Target, the toxin Doc from Bacillales: MTTFLTKEEVISAHYFMMKKMNDADQAGVKDHGLLESAVHRPQQCVFGEDAYPNLFDKAAALLESLVKNHCFHNGNKRTAYLVTKSFLMINGKHLGMERVYAVEFIVDIAKGIHSLETTAFILKEYSVDR

Starting antibody Fv: VH: EVQLVQSGAEVKKPGSSVKVSCKASGGTFRDSGFSWVRQAPGQGLEWMGGIFVPLGRANYAQKFQGRVTITADESTSTAYMELSSLRSEDTAVYYCARTWYDNGKESHSWGQGTLVTVSS VL: NFMLTQPHSVSESPGKTVTISCTRSSGDFEGYVFYWYQQRPGSAPTTVIYRNNERPSGVPDRFSGSIDSSSNSASLTISGLKTEDEADYYCQSKNVSTNIRVFGGGTKLTVL

The predicted pose of the binder on its target:
């Protein structure tokens, strides 16, 4: 069974990350509705079935929405990566992308270059079981 | 079903280069990782390198660093491996292998192999 | 760079179970995933296990993969052996951060 992050946990991760980056004065939720939507996307069901049936499909949905929805005043990309890594971690996966590749990957998501399936594939290829 | 079709056998002289192609059909080509694996007569499998197409990243086994170049061409759905400065010990069957994501599972396919013979 | 060690050969009777080991020469398996390939004489390899314990479509469930972190080993287990399982079997590690792969030396399985 998949363990999901709450909106409150994602907000906490955002503030923690912004403080660590010395950007605390730029932290904060810009749009609570879009954040709620992004956090809940992995759990969406269509006609009683998961819209994102596999763990990495769920992670890709979460990551894409956090990158694209602009839920926070700043730090949307860095928050999206940290939250996605945390989501995988509580579900028994360690995401081990080197920083240069992670930055390029997140930028490509923001540009719409990757399909959701491609995003899931990349996340899986750079993950190991814990 | 995805198939990988490799270019035909080649006979090469020492010191020359060979470029083997691997045409993929099925799935989305960009959603692929490719490996190149060779097998000398009577020997085991040896990984030469690969390319992870979504990020455009090629990685090589240390033994082949500087002699091998691996590329992918999305427009033709084809991966390539070029090995330079050929020697007789490079005589082998060269395989491409593809991994891609399909409905939440990894799919796997191997090419038929390409015999490269290096002789004087 | 590390080496993966497999037994050179194993044999077992039809209907029985065989386990083929794959052991790292030094260090642990942290950050690595393991694959298993079958190769019949004169044929290209096929993938029978990916990412430690997953099976591609078409691979019978009598093929299973496992990891033992305490012994730094990966294993391929084939139950209900059939004569068609007679082949060479290769383990392969992949470093997930660098994508570098290393094959084991291979194991010849004979079904008697």
């Amino acid at each position: 069974m998949t363990t999901f992050l709450t909106k409150e946990e994602v907000i906490s991760a955002h503030y923690f990350m912004m403080k660590k980056m010395n950007d605390a004065d730029q932290a904060g939720v810009k749009d609570h509705g879009l954040l709620e939507s992004a956090v809940h996307r992995p759990q969406q069901c269509v006609f009683g079935e998961d819209a994102y049936p596999n763990l990495f499909d769920k992670a890709a949905a979460l990551l894409e929405s956090l990158v694209k929805n602009h839920c926070f005043h700043n730090g949307n990309k860095r928050t999206a990566y940290l939250v996605t890594k945390s989501f995988l971690m509580i579900n028994g996966k360690h995401l081990g992308m080197e920083r240069v590749y992670a930055v390029e990957f997140i930028v490509d998501i923001a540009k719409g270059i990757h399909s959701l399936e491609t995003t899931a594939f990349i996340l899986k290829e750079y993950s190991v079981d814990r | 079903e995805v198939q990988l079709v490799q270019s035909g056998a080649e006979v090469k002289k020492p010191g020359s280069s060979v470029k083997v192609s691997c045409k993929a059909s099925g799935g989305t080509f960009r959603d692929s990782g490719f490996s190149w694996v060779r097998q000398a007569p009577g020997q085991g499998l040896e990984w030469m390198g690969g390319i992870f197409v979504p990020l455009g990243r090629a990685n090589y086994a240390q033994k082949f660093q500087g002699r091998v170049t691996i590329t992918a061409d999305e427009s033709t759905s084809t991966a390539y491996m070029e090995l330079s400065s050929l020697r007789s010990e490079d005589t082998a069957v060269y395989y491409c292998a593809r991994t891609w994501y399909d409905n939440g599972k990894e799919s796997h396919s191997w090419g038929q192999g390409t015999l490269v013979t290096v002789s004087s | 760079n590390f080496m993966l060690t497999q037994p050179h050969s194993v044999s077992e009777s039809p209907g029985k179970t065989v386990t083929i080991s794959c052991t790292r020469s030094s260090g642990d398996f942290e950050g690595y995933v393991f694959y298993w390939y079958q190769q019949r004489p004169g044929s290209a390899p096929t993938t029978v296990i990916y990412r430690n314990n997953e099976r591609p479509s078409g691979v019978p469930d009598r093929f299973s993969g496992s990891i033992d972190s305490s012994s730094n080993s990966a294993s391929l287990t084939i139950s209900g052996l059939k004569t068609e399982d007679e082949a060479d079997y290769y383990c392969q590690s992949k470093n997930v951060s660098t994508n570098i792969r290393v094959f084991g030396g291979g194991t010849k399985l004979t079904v008697l």

The site centres on a Doc helix that presents Phe121, Ile122 and Tyr126 alongside the charged Glu117, Lys124 and Glu125, followed by a strand carrying Val128. Antibody residues take the prefix H: (heavy) or L: (light), and unprefixed residues belong to Doc. Numbering is sequential along each chain. All structures and binding effects here are model predictions, and experiments might disagree.

## Trial 1: L:Asn99

Would changing L:Asn99 to Leu strengthen the grip on Doc?

Prediction: Yes, it strengthens binding. The asparagine hydrogen-bonds to Tyr126, whereas leucine rests against both Tyr126 and Glu125, suggesting that nonpolar contact suits this spot. Nearby, L:Lys94 and L:Ser97 gain hydrogen bonds to Doc's backbone. This variant becomes the current lead.

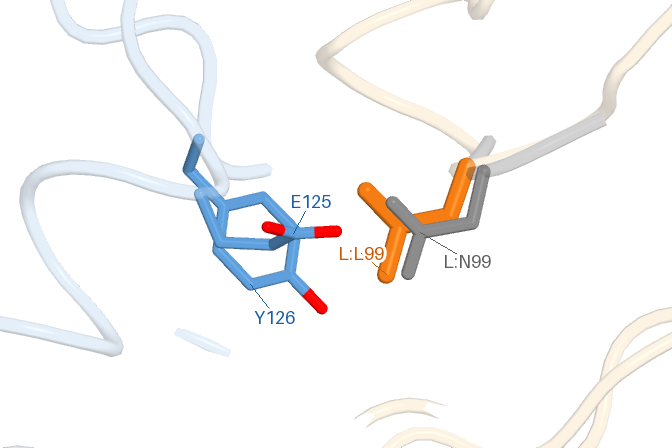
L:Asn99 to Leu beside Glu125 and Tyr126, with the old side chain gray, the new one orange and Doc's residues blue. Throughout, dashed lines are the polar contacts of just the one model drawn; the discussion ignores those that don't recur across predictions.

## Trial 2: H:Gly104 and L:Arg51

Does pairing H:Gly104 to Glu with L:Arg51 to Gly improve binding, or is it a liability?

Prediction: It's a liability. The glutamate settles against Asn54, but glycine gives up the arginine's hydrogen bonds to the backbone of Lys124 and Ser127. Either substitution could be responsible, and neither is kept.

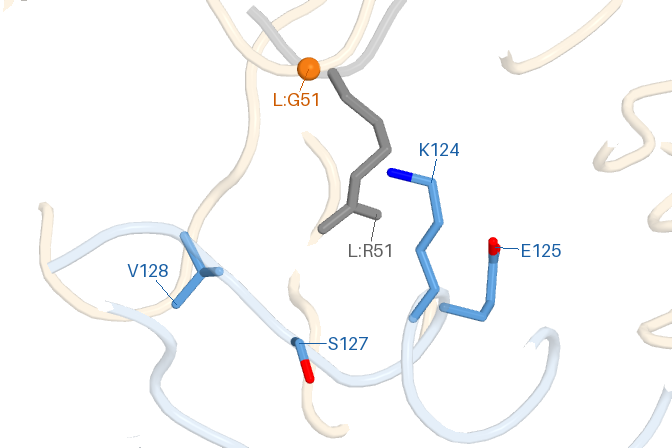
L:Arg51 to Gly near Lys124 and Ser127.

## Trial 3: H:Arg30

After changing H:Arg30 to Leu, how does the antibody compare with the current lead?

Prediction: It binds far worse. This CDR-H1 arginine hydrogen-bonds to His114, while the shorter, nonpolar leucine finds no lasting partner. That bond alone may not explain so large a drop. Arginine stays.

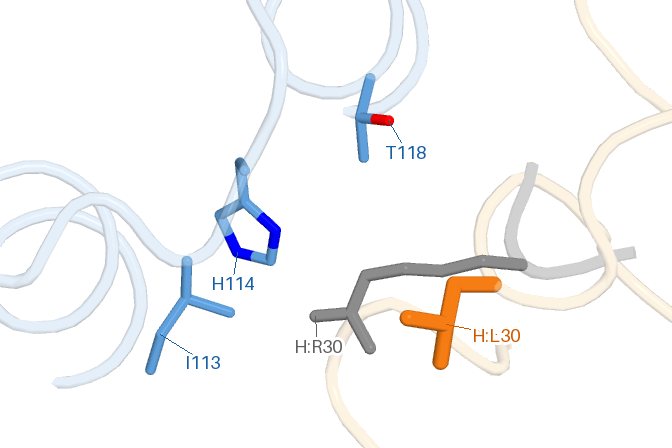
H:Arg30 to Leu near Ile113, His114 and Thr118.

## Trial 4: L:Glu54 and L:Ser97

Is binding enhanced by L:Glu54 to Gln together with L:Ser97 to Asn?

Prediction: No, it is diminished. Glutamine loses a faint contact with Lys124, and asparagine lies against Gly96 without serine's hydrogen bond to its backbone. The small hydroxyl may fit better, though the lost charge could also matter. Both are dropped.

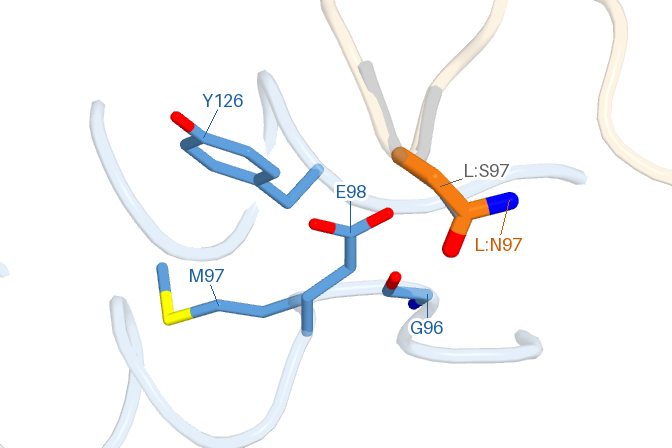
L:Ser97 to Asn beside Gly96.

## Trial 5: H:Asp31

Does changing H:Asp31 to Asn improve or worsen binding?

Prediction: It improves it. Aspartate sits near Glu117, which is also negative. The similarly sized, neutral asparagine hydrogen-bonds to Glu117 and keeps the contacts with Thr118 and Phe121, probably turning repulsion into attraction. Elsewhere, H:Glu106 gains a salt bridge to Lys124, and H:Arg30 loses its bond to His114, so that bond appears dispensable. This is now the current lead.

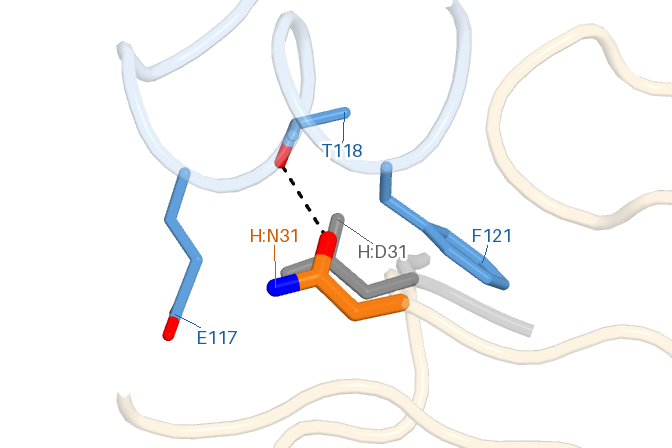
H:Asp31 to Asn with Glu117, Thr118 and Phe121.

## Trial 6: H:Asn31

What is the effect on binding of H:Asn31 to Gly?

Prediction: Negative. Without a side chain, the position loses its hydrogen bonds to Glu117 and Thr118, and H:Pro54 also slips off Phe121. Being neutral seems insufficient here, so asparagine remains.

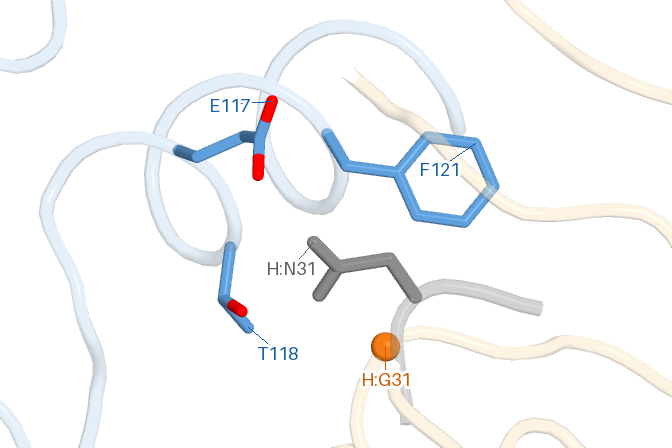
H:Asn31 to Gly with Glu117, Thr118 and Phe121.

## Trial 7: H:Asn103 and L:Glu30

Would H:Asn103 to Ser plus L:Glu30 to Asp tighten the antibody's hold?

Prediction: No, binding stays roughly where it was. Serine preserves a backbone hydrogen bond with Glu117. The shorter aspartate loses the salt bridge to Arg130, apparently at little cost. The current lead is unchanged.

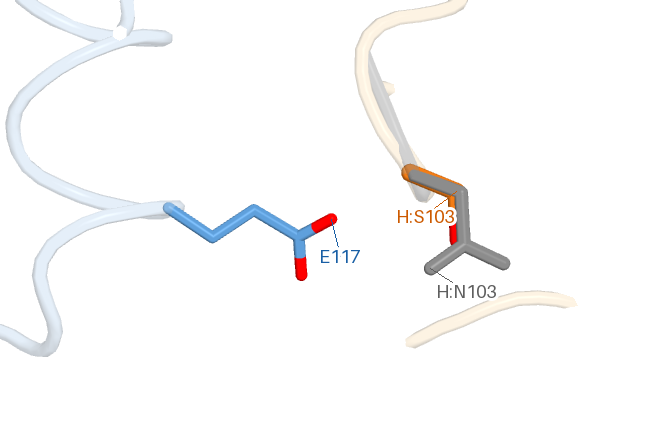
H:Asn103 to Ser beside Glu117.

## Trial 8: H:Ser32

Is H:Ser32 to Asp an asset for binding, or a liability?

Prediction: It's a severe liability. Serine only grazes Phe121, and aspartate makes no stable contact. The contact of H:Pro54 with Phe121 and the salt bridge from H:Glu106 to Lys124 both disappear, so a charge near this aromatic ring may unsettle neighbouring loops. Serine is retained.

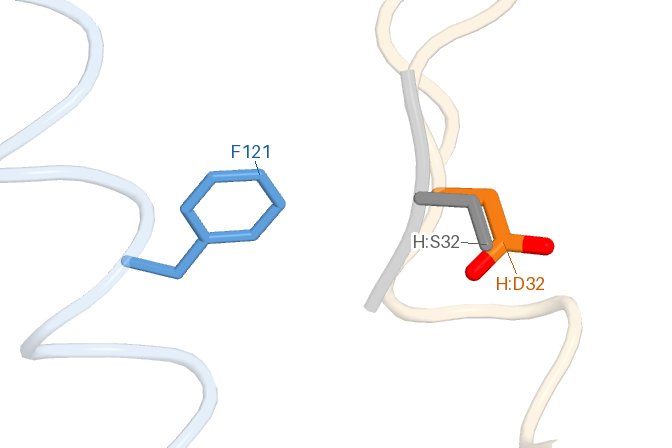
H:Ser32 to Asp near Phe121.

## Trial 9: L:Tyr32

Following L:Tyr32 to Val, how does binding compare with that of the current lead?

Prediction: It is comparable. Both side chains merely brush Val128, which may be why the ring matters little. The substitution is not carried forward.

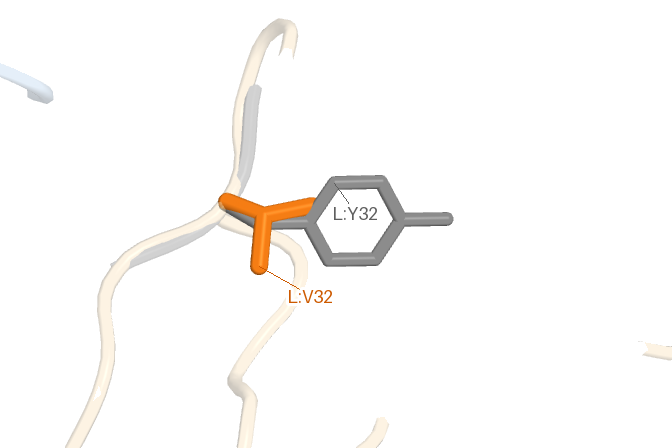
L:Tyr32 to Val, with no Doc residue close enough to draw.

## Trial 10: H:Asn31 and H:Arg57

Is binding enhanced by combining H:Asn31 to Glu with H:Arg57 to Asn?

Prediction: No, it is greatly diminished. Glutamate hydrogen-bonds to Ser115 and Thr118, but loses the Glu117 bond and returns negative charge to that area. In CDR-H2, asparagine bonds to Tyr126 but forfeits arginine's contact with Doc's Tyr101 and salt bridge to Doc's Glu104. Both charge changes plausibly hurt on this acidic surface, and neither is adopted.

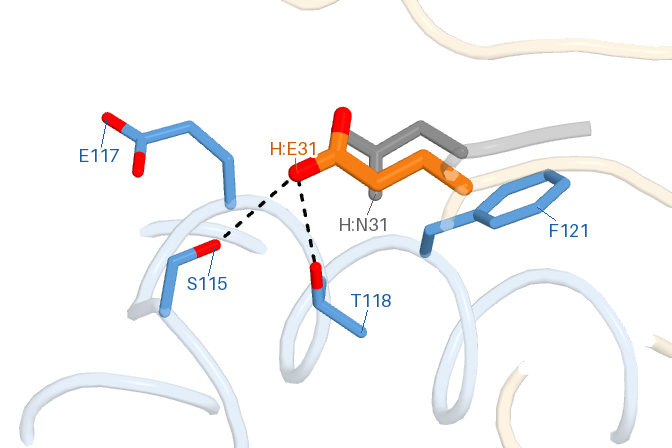
H:Asn31 to Glu among Ser115, Glu117, Thr118 and Phe121.

## Trial 11: L:Arg51

Can you tell whether L:Arg51 to Ser improves or worsens binding?

Prediction: Neither; it looks neutral. Arginine's bonds to Doc's backbone go, but serine hydrogen-bonds to Lys124, while H:Tyr101 gains a bond to Asn54 and L:Asn52 to Asp129. These may compensate, whereas glycine in trial 2 offers no replacement contact. The current lead keeps arginine.

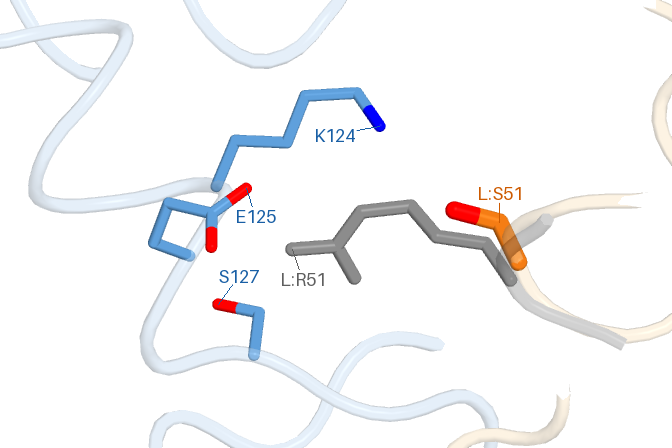
L:Arg51 to Ser near Lys124, Glu125 and Ser127.

## Trial 12: H:Gly33 and H:Glu106

How do H:Gly33 to Ala and H:Glu106 to Asn together affect binding?

Prediction: Positively. Alanine, like glycine, only skims Phe121. Asparagine replaces the salt bridge to Lys124 with a hydrogen bond, while new salt bridges join L:Glu54 to Lys124 and H:Arg57 to Glu98. Alanine may steady its loop, or removing an acid may ease repulsion from Glu125; the trial cannot separate these. Both enter the current lead.

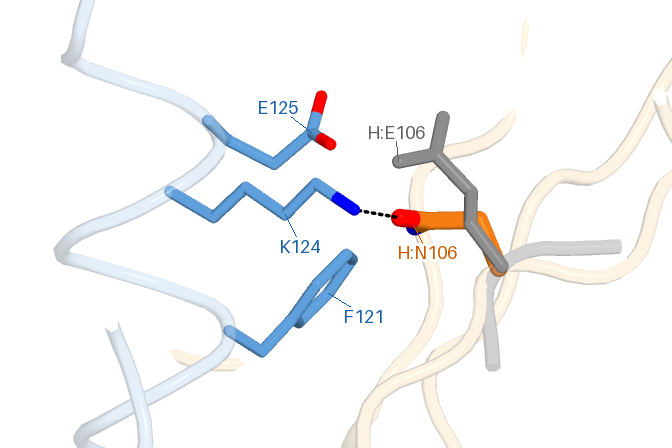
H:Glu106 to Asn with Phe121, Lys124 and Glu125.

## Trial 13: H:Pro54 and H:Arg57

Would H:Pro54 to Ile with H:Arg57 to Leu strengthen the grip?

Prediction: No, it weakens it sharply. Isoleucine touches His114 and Thr118 but lacks proline's contacts with Phe121 and Ile122. Leucine still meets Doc's Tyr101, yet cannot supply arginine's salt bridge to Glu98 or hydrogen bond to Tyr126. Loop shape and charge may both matter, and the pair is discarded.

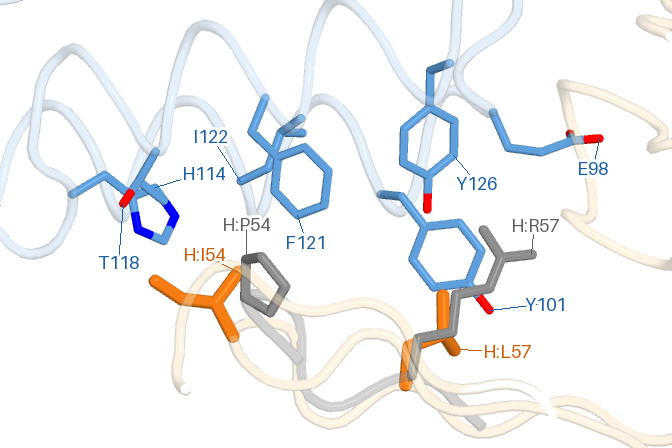
H:Pro54 to Ile and H:Arg57 to Leu, with Doc's Glu98, Tyr101, His114, Phe121 and Tyr126.

## Trial 14: L:Val33 and L:Tyr50

Do L:Val33 to Thr and L:Tyr50 to Asn help binding, or hinder it?

Prediction: Neither; the pair is neutral. Threonine, shaped much like valine, maintains contact with Val128. The framework tyrosine's hydrogen bond to Glu125 is lost without evident penalty. The current lead stands.

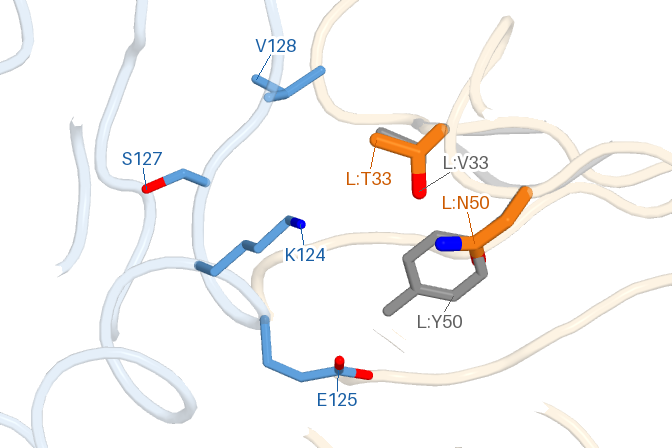
L:Val33 to Thr and L:Tyr50 to Asn near Glu125 and Val128.

## The resulting design

The best design of the series comes from trial 12 and is predicted to bind far better than the start. It carries L:Asn99 to Leu, H:Asp31 to Asn, H:Gly33 to Ala and H:Glu106 to Asn.

Its sequence: VH: EVQLVQSGAEVKKPGSSVKVSCKASGGTFRNSAFSWVRQAPGQGLEWMGGIFVPLGRANYAQKFQGRVTITADESTSTAYMELSSLRSEDTAVYYCARTWYDNGKNSHSWGQGTLVTVSS VL: NFMLTQPHSVSESPGKTVTISCTRSSGDFEGYVFYWYQQRPGSAPTTVIYRNNERPSGVPDRFSGSIDSSSNSASLTISGLKTEDEADYYCQSKNVSTLIRVFGGGTKLTVL

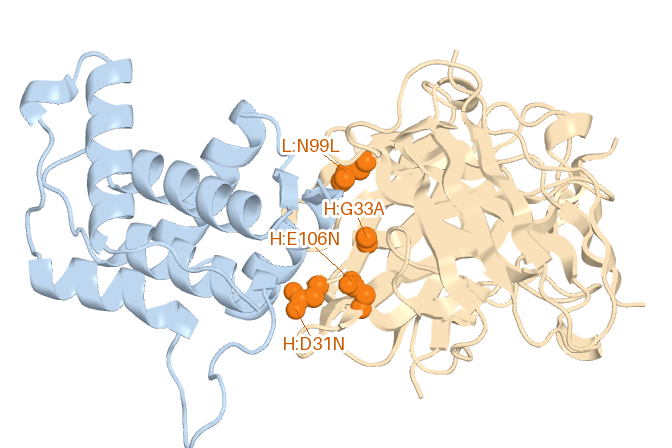
The whole final complex, with Doc pale blue, the antibody pale orange and the substituted side chains as orange spheres.

## What Doc wants from a binder

The predictions favor nonpolar cover over Phe121, Ile122 and Tyr126, supplied by H:Phe52, H:Pro54, H:Leu55, H:Tyr101 and L:Leu99. Around this patch, they favor a neutral hydrogen-bonding side chain at H:31, near Thr118, and arginine at H:30. On the evidence of paired substitutions only, they also favor H:Arg57 facing Doc's acids, a small hydroxyl at L:97, and H:Ala33 with H:Asn106.

Peripheral contacts with Val128 and Arg130 look tolerant of the changes tried, and L:51 accepts serine as well as arginine. The modelled outcomes argue against acids at H:31 or H:32, glycine at H:31, leucine at H:30, and replacing H:Pro54 and H:Arg57 together with branched nonpolar residues.